# Minibinder substitutions against a DUF1579 domain-containing protein

The surface covered by the binder lay across the β-strands of a DUF1579 domain-containing protein and extended into the neighbouring loops. The binder was a helical miniprotein of 80 residues. All structures and binding outcomes here were computed, and none came from an assay.

Target sequence: MSAPGDFDFLVGEWEVAHRRRTRFLDPDSDWEEFGATSRCGRLFDGAANIDEMTVPAQGWKGLTLRLRDRATGRWSLYWSSTRSGRLFPPVTGEFMDGRGEFLGDDTHEGRDVRVRFVWSGISRDTARWEQAFSVDGGATWLTNWVMLFTRRPPEVGPASGAAGRDGWVPEPRAV

Starting binder: MSIPDKLLEKLKELSHEELMDLFRFIARNPPENPEDFLEETKIFADVAAEKRKAGDTDFDDLMREFERKVRRYRRRKRRQ

The predicted pose of the binder on its target:
Amino acid sequence: MSAPGDFDFLVGEWEVAHRRRTRFLDPDSDWEEFGATSRCGRLFDGAANIDEMTVPAQGWKGLTLRLRDRATGRWSLYWSSTRSGRLFPPVTGEFMDGRGEFLGDDTHEGRDVRVRFVWSGISRDTARWEQAFSVDGGATWLTNWVMLFTRRPPEVGPASGAAGRDGWVPEPRAV
Amino acid sequence: MSIPDKLLEKLKELSHEELMDLFRFIARNPPENPEDFLEETKIFADVAAEKRKAGDTDFDDLMREFERKVRRYRRRKRRQ
């Protein structure tokens, strides 16, 4: 059974290097590369987390909620982006031997696909995420999106002493 | 239904902007447990729906009312 702290490595701030196919189901597709940042906060002693990804080069933001089911020990991952405008169907799964594999179902351009997320290469300061689609029920998989995470140092501010800092900070309004 | 399933149903009621606002609030003011997270999400969804029905587009008003209700909910939970 997965432990509540399986995603604790992700807590904090990251530089994120994206590689993404321009056509998700085409093995000959070109890849585009772009940078992003991510900020992930821990909930429920590690049984959940929320992150926000900011992608200035492409002009979108994403958010992901990861929640562990107490009864089964499995994680459900829910995400949305300002580019898609919808909450994607969740993927579910668990970590085994330092590798997290999460599966779900979606449609892509009118075709049914199986979706696989994989978290791997996990260390204190690095992690790798990838997405793959299958159009044949999981028999073969095409990786179409990769993210390489490199941890950012914590931001140092003038109020590092505490008194001007709390859990509430005015946020820029979303577009 | 499990907590993740119930949460998904409520998150589907929210616009992307509302999801971002809720997640930012939760990250800065975390609930103590998943059951409270679900209840606070329900509170947020109800307030957002009420404001949309009334034509109130004031983001600060939405968050002020939500925060008030969450604090009331959390006080009652601590007394139990």

Each round compared a variant with the parent, the best design up to that point. Residues belong to the binder unless marked as the target's.

## Round 1: p.Lys12Trp/p.Phe23Leu/p.Ile26Trp

Relative to the parent, predicted binding deteriorated. The substitutions put bulky tryptophans in helices 1 and 2 and removed the ring at position 23. Neither this variant nor the starting design could be placed reliably on the target, so contacts offered no explanation.

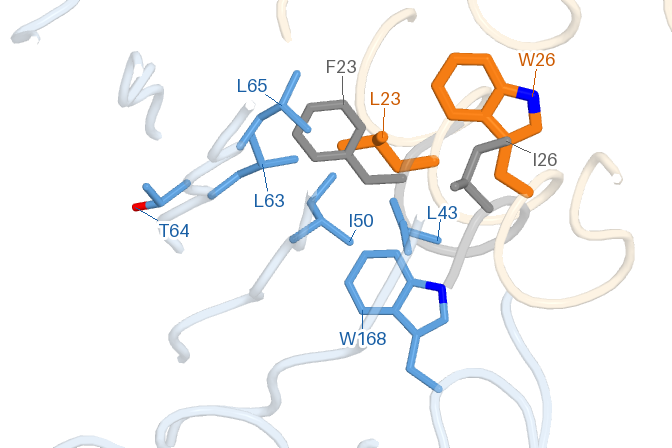
Close-up of p.Phe23Leu/p.Ile26Trp (old side chains gray, new ones orange) with target residues in blue, including Leu43, Ile50, Leu63 and Leu65. The close-ups each come from a single predicted structure, whose polar contacts are dashed; some don't hold up in repeat predictions, and the text doesn't count them.

## Round 2: p.Leu8Arg/p.Phe59Tyr

Through this pair of substitutions, modelled affinity held roughly steady. Arg8 in helix 1 lay against target Tyr78 and Pro90, and Tyr59 in helix 4 against target Arg173. These contacts brought no clear advantage, and the starting design remained the parent.

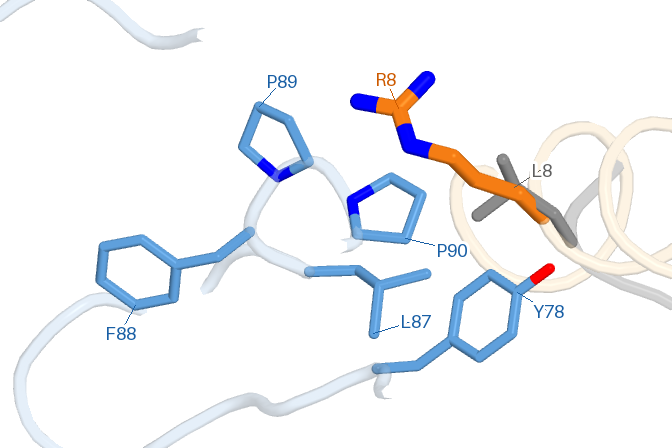
Close-up of p.Leu8Arg with target Tyr78, Leu87 and Pro90.

## Round 3: p.Leu7Ile/p.Leu8Tyr/p.Ala27Leu

Set against the parent, this variant was predicted to bind far better, and it became the new parent. In helix 1, Ile7 met target Leu67, while Tyr8 nestled against target Tyr78, Leu87 and Pro90. In helix 2, Leu27 covered target Gly41, Leu43, Ile50 and Trp168. An aromatic ring and a longer aliphatic side chain plausibly buried these largely nonpolar patches, though no substitution could be credited alone.

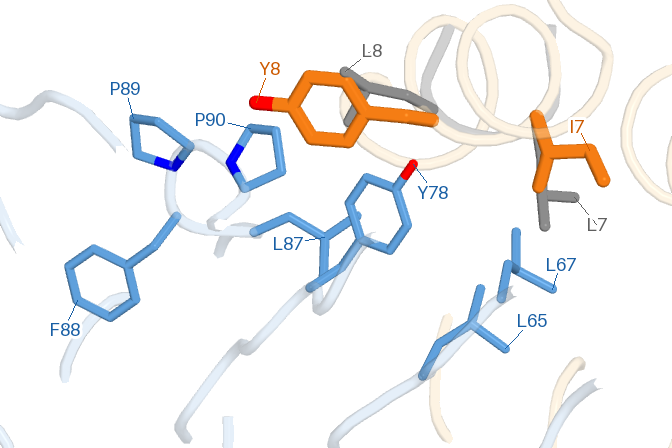
Close-up of p.Leu7Ile/p.Leu8Tyr with target Leu67, Tyr78, Leu87 and Pro90.

## Round 4: p.Arg24Pro/p.Glu32Lys/p.Phe59Ala

The computed outcome, compared with the parent, was a large loss. Arg24 had formed a salt bridge with target Glu52 and touched target Asp166 and Trp168. Pro24 made no lasting contact, and the binder shifted. Proline may also have distorted helix 2, since it lacks a backbone NH. Positions 32 and 59 had little or no contact either way.

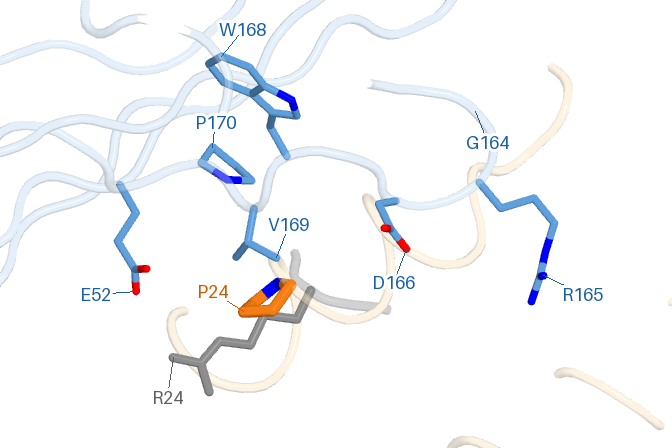
Close-up of p.Arg24Pro with target Glu52, Asp166 and Trp168.

## Round 5: p.Ile7Trp/p.Tyr8Met/p.Arg28Tyr

This binder fell far short of the parent in the predictions and could not be positioned with confidence. Tryptophan may have been too large for Ile7's place on target Leu67, and methionine lacked the ring that had met target Tyr78. Arg28 had only grazed target Asp166.

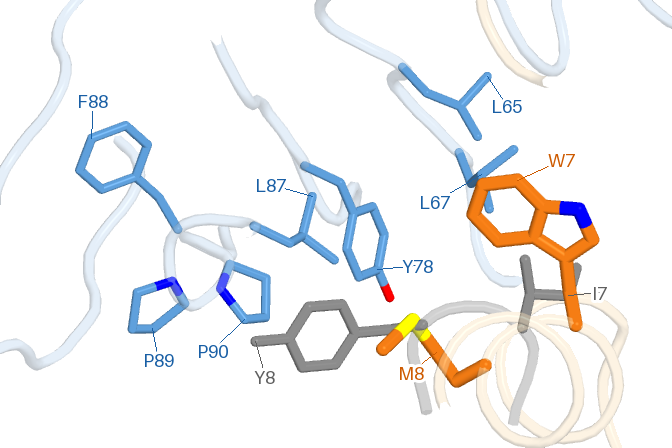
Close-up of p.Ile7Trp/p.Tyr8Met with target Leu67, Tyr78 and Leu87.

## Round 6: p.Pro4Ile/p.Asp5Glu/p.Phe59Met

With these substitutions, the binder was predicted to hold the target more firmly, and all were carried forward. Ile4 in helix 1 kept proline's contacts with target Leu67 and Asp69 but exchanged a backbone hydrogen bond to target Tyr78 for packing. Glu5 and Met59 had no stable target partner, and Phe37 left target Leu67. The contacts did not clearly explain the gain.

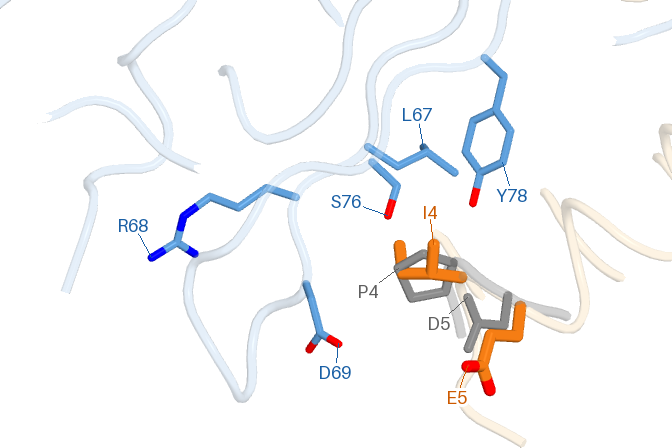
Close-up of p.Pro4Ile/p.Asp5Glu with target Leu67, Asp69 and Tyr78.

## Round 7: p.Ile4Leu/p.Leu11Met/p.His16Leu

Predicted binding deteriorated sharply relative to the parent. His16 in helix 2 had hydrogen-bonded to target Ser80 and the backbone of target Ser81. Nonpolar Leu16 lost those bonds, a likely cost at this polar patch. In helix 1, Leu4 gained a backbone hydrogen bond to target Tyr78 and Met11 reached target Leu65 and Tyr78, but Ile7 left target Leu67.

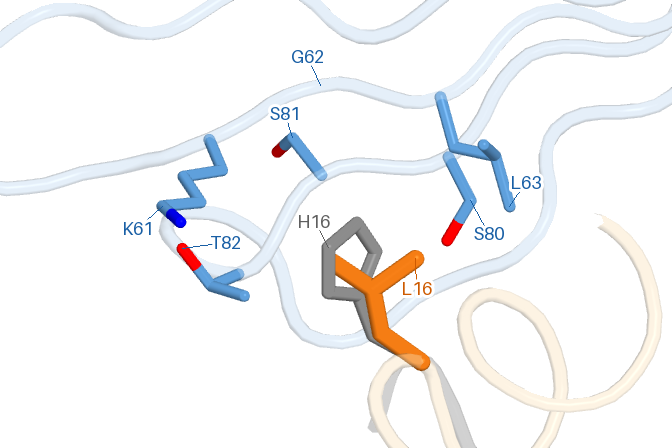
Close-up of p.His16Leu with target Ser80, Ser81 and Thr82.

## Round 8: p.Phe23Val/p.Pro34Thr

This pair sent modelled affinity steeply down and left the binder's placement uncertain. In the parent, Phe23 had spanned target Ile50, Leu63 and Leu65, a hydrophobic stretch of sheet that valine was probably too short to cover. Replacing Pro34 in helix 3, which had rested on target Phe44, may have contributed.

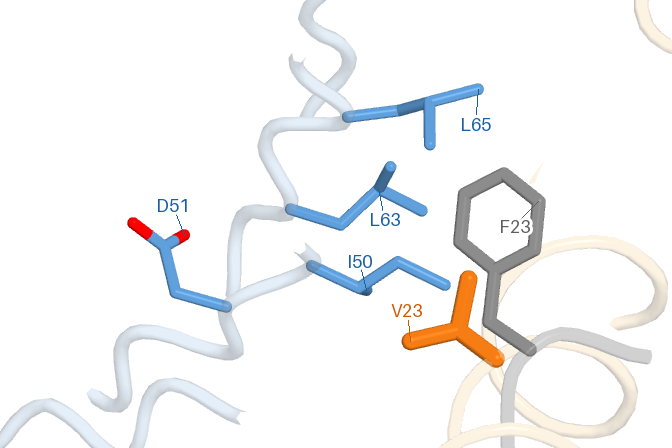
Close-up of p.Phe23Val with target Ile50, Leu63 and Leu65.

## Round 9: p.Leu19Gln/p.Leu27Trp/p.Glu35Asp

Against the parent, the prediction was far worse. Trp27 reached target Arg39 and hydrogen-bonded to the backbone of target Ile50, but gave up target Gly41, Leu43 and Trp168, suggesting that it did not fit leucine's site. The shorter Asp35 lost Glu35's salt bridge with target Arg70. Gln19, like leucine, only skimmed the surface.

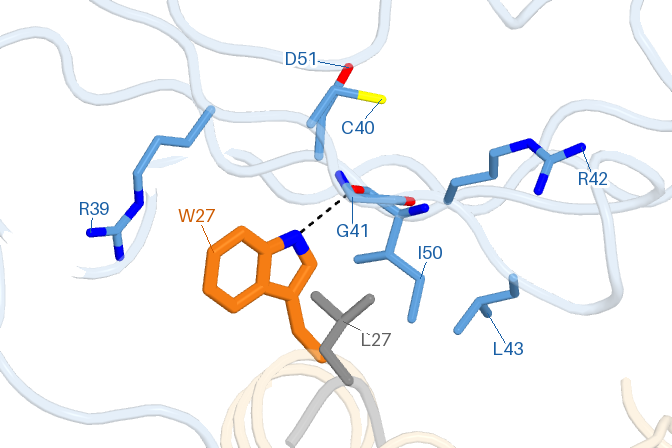
Close-up of p.Leu27Trp with target Arg39, Gly41, Leu43 and Ile50.

## Round 10: p.Lys12Tyr/p.Arg28Asn/p.Glu35Gln

With the parent as reference, the computed result was a heavy loss. Asn28 lacked arginine's contact with target Gly167, neutral Gln35 lost the salt bridge to target Arg70, and Tyr12 stayed peripheral. That bridge also broke in round 9, so it may have mattered, but neither round isolated it.

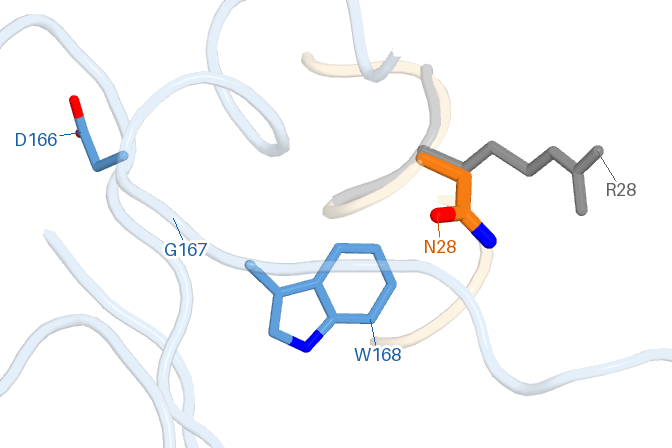
Close-up of p.Arg28Asn with target Asp166, Gly167 and Trp168.

## Round 11: p.Leu19Tyr/p.Asn33Gln

This binder was predicted to underperform the parent by a wide margin, and no reliable complex emerged. Leu19 had lightly brushed target Leu63, Ser80 and Leu87, as loop residue Asn33 had target Phe44. Such faint contacts explained little, though tyrosine may have crowded the interface.

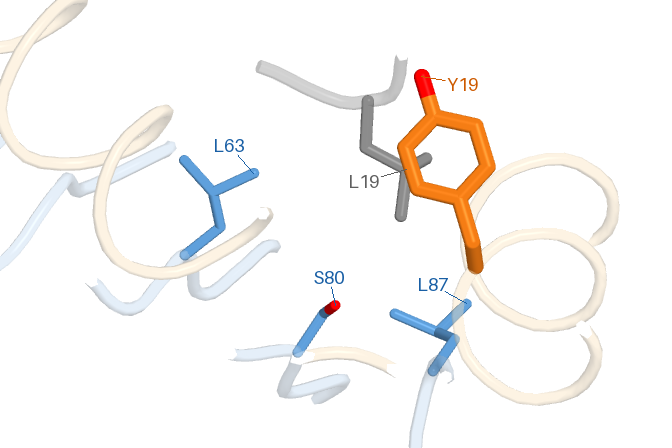
Close-up of p.Leu19Tyr, with the variant overlaid on the earlier design's pose, beside target Leu63, Ser80 and Leu87.

## Round 12: p.Ile4Val/p.His16Glu/p.Leu27Glu

With these substitutions, the modelled grip on the target was far weaker. The binder moved: Glu16 paired with target Arg70, Val4 landed on target Ile50, Glu52 and Leu63, and Arg24 lost its salt bridge. Glu27 left leucine's hydrophobic site, where burying a charge would probably have been costly.

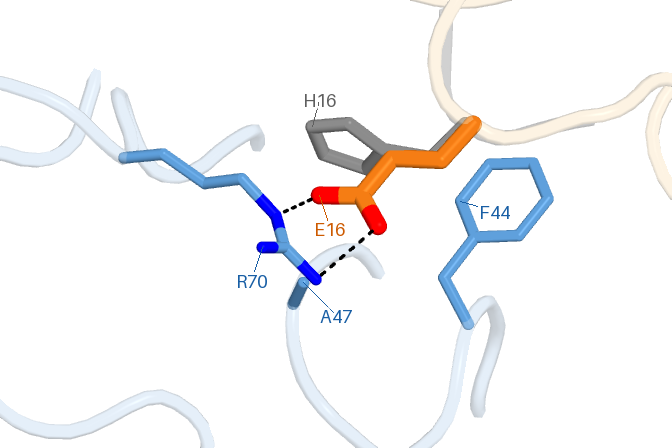
Close-up of p.His16Glu, with the old binder overlaid on the new pose, beside target Phe44, Ala47 and Arg70.

## Round 13: p.Ile4Val/p.His16Thr/p.Leu27Ala

Relative to the parent, predicted binding declined. Val4 kept isoleucine's partners, and Thr16 preserved the hydrogen bonds to target Ser80 and Ser81 while adding others to the backbone of target Gly85 and Arg86. Ala27 retained only target Trp168, making lost hydrophobic packing the likeliest cause.

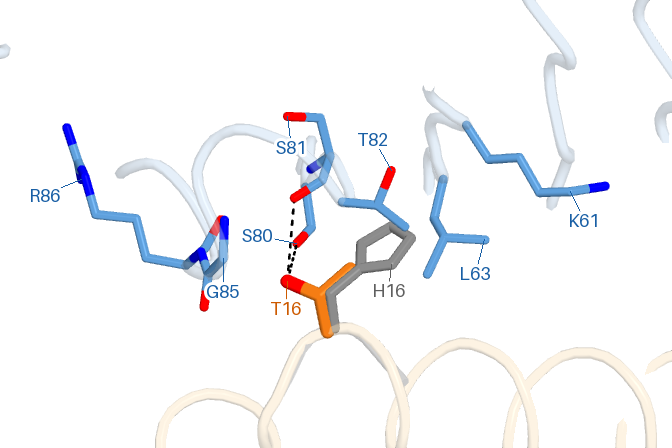
Close-up of p.His16Thr with target Ser80, Ser81, Gly85 and Arg86.

## Round 14: p.Ile4Pro/p.His16Thr/p.Phe44Ala

Through these changes, computed affinity stayed about level, and the parent was retained. Pro4 regained its backbone hydrogen bond to target Tyr78, and binder position 44 made no persistent contact before or after. Thr16 again bonded to target Ser80 and Ser81. Taken with round 7, this suggested that hydrogen bonding mattered more there than histidine's ring.

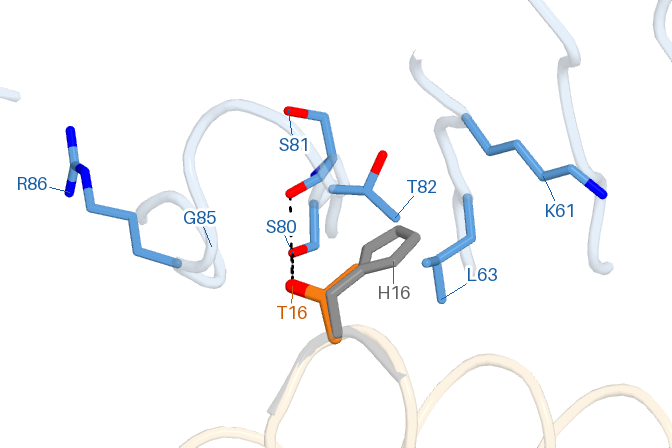
Close-up of p.His16Thr with target Ser80, Ser81 and Thr82.

## Round 15: p.Tyr8Phe/p.Arg24Val

Compared with the parent, this variant was predicted to bind far worse. Phe8 kept tyrosine's packing partners, whereas Val24 touched target Pro170 and lost the salt bridge to target Glu52. The bridge seemed to outweigh any repulsion between Arg24 and nearby target Lys61, although a role for Tyr8's hydroxyl could not be excluded.

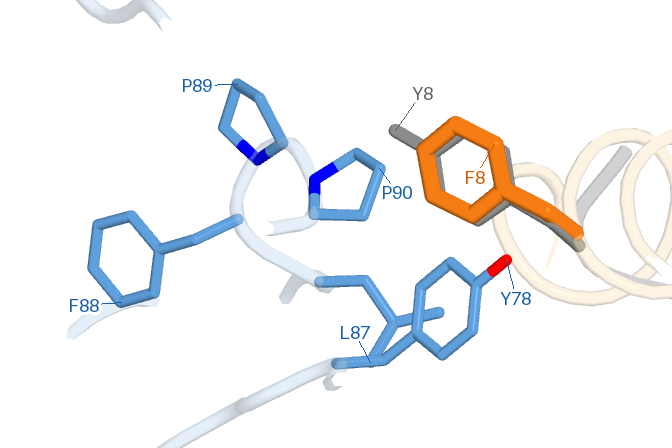
Close-up of p.Tyr8Phe with target Tyr78, Leu87 and Pro90.

## Round 16: p.Ile7Val/p.Phe23Ala/p.Ile26Val

The modelled outcome against the parent was a large loss. Ala23 reached target Ile50 but no longer target Leu63 or Leu65, and Val7 scarcely met target Leu67. Val26 kept target Leu43 and added target Ile50. The smaller side chains probably left the hydrophobic sheet poorly covered.

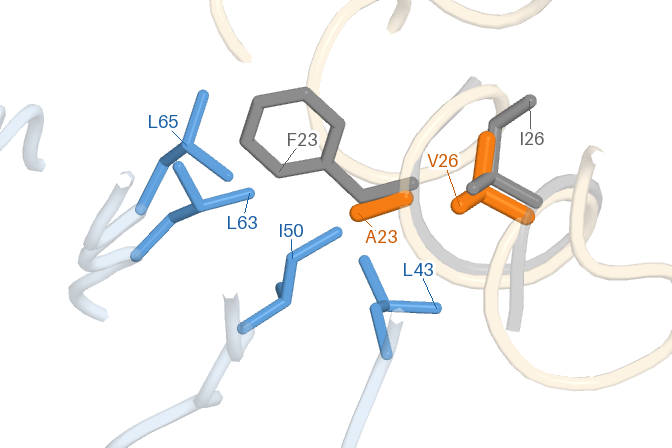
Close-up of p.Phe23Ala/p.Ile26Val with target Leu43, Ile50, Leu63 and Leu65.

## Round 17: p.Ile4Pro/p.Glu32Asp

This variant was predicted to outbind the parent and replaced it. Pro4 restored the backbone hydrogen bond to target Tyr78, while Asp32 in the loop, like glutamate, only grazed target Phe44. Elsewhere, Asp21 gained a salt bridge with target Arg173, and Arg24 and Leu27 reached target Pro170. Proline's own share was uncertain, since round 6 had improved while removing it.

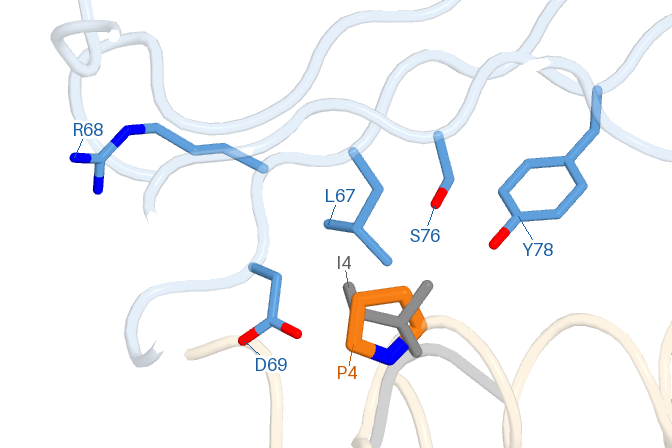
Close-up of p.Ile4Pro with target Leu67, Asp69 and Tyr78.

## Round 18: p.Phe23Ile/p.Leu27Met/p.Phe37Leu

With these substitutions, the binder was expected to hold the target far less firmly. Ile23 and Leu37 both lost target Leu65, which the phenylalanines had reached. Met27 gave up target Gly41, Leu43 and Pro170, and Asp21's salt bridge disappeared. All the replacements were hydrophobic, so shape and reach apparently mattered too.

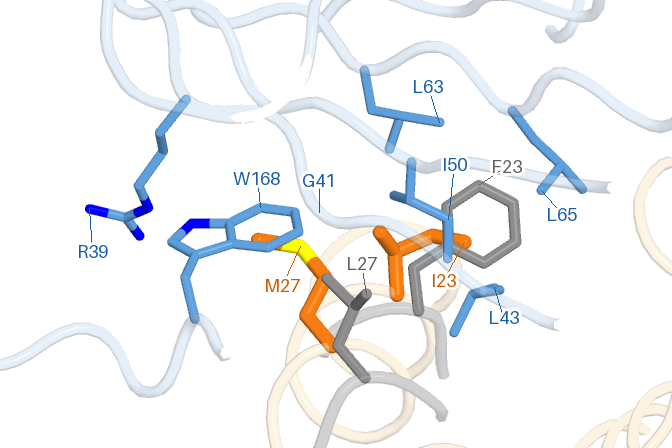
Close-up of p.Phe23Ile/p.Leu27Met with target Leu43, Ile50, Leu65 and Trp168.

## The final design and what the target favored

The best design came from round 17 and was predicted to bind far better than the start. It carried p.Asp5Glu/p.Leu7Ile/p.Leu8Tyr/p.Ala27Leu/p.Glu32Asp/p.Phe59Met.

Final binder: MSIPEKIYEKLKELSHEELMDLFRFILRNPPDNPEDFLEETKIFADVAAEKRKAGDTDMDDLMREFERKVRRYRRRKRRQ

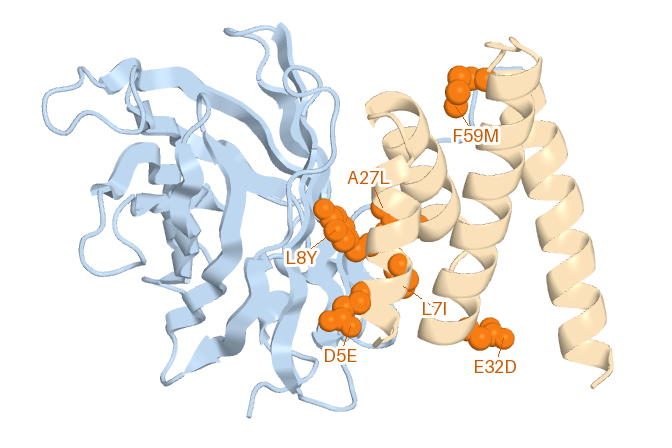
The final complex, with the target pale blue, the binder pale orange and side chains that differ from the start as orange spheres.

Because substitutions always came in groups, preferences at single positions remained inferences. The predictions favored a closely fitted hydrophobic centre on helix 2, with aromatic Phe23 over target Ile50, Leu63 and Leu65, and branched Leu27 against target Gly41, Leu43 and Trp168. Helix 1 extended this with Ile7 on target Leu67 and Tyr8 on target Tyr78, Leu87 and Pro90, while position 4 accepted proline or isoleucine. Pro34 and Phe37 covered target Phe44.

Around that centre, the predictions favored a hydrogen-bonding side chain at position 16, histidine or perhaps threonine, facing target Ser80, and a positive Arg24 paired with target Glu52. They disfavored variants with smaller residues at 23, with tiny, bulky, flexible or charged replacements for Leu27, with leucine or glutamate at 16, with large aromatics at 7 or 19, or without Arg24's salt bridge.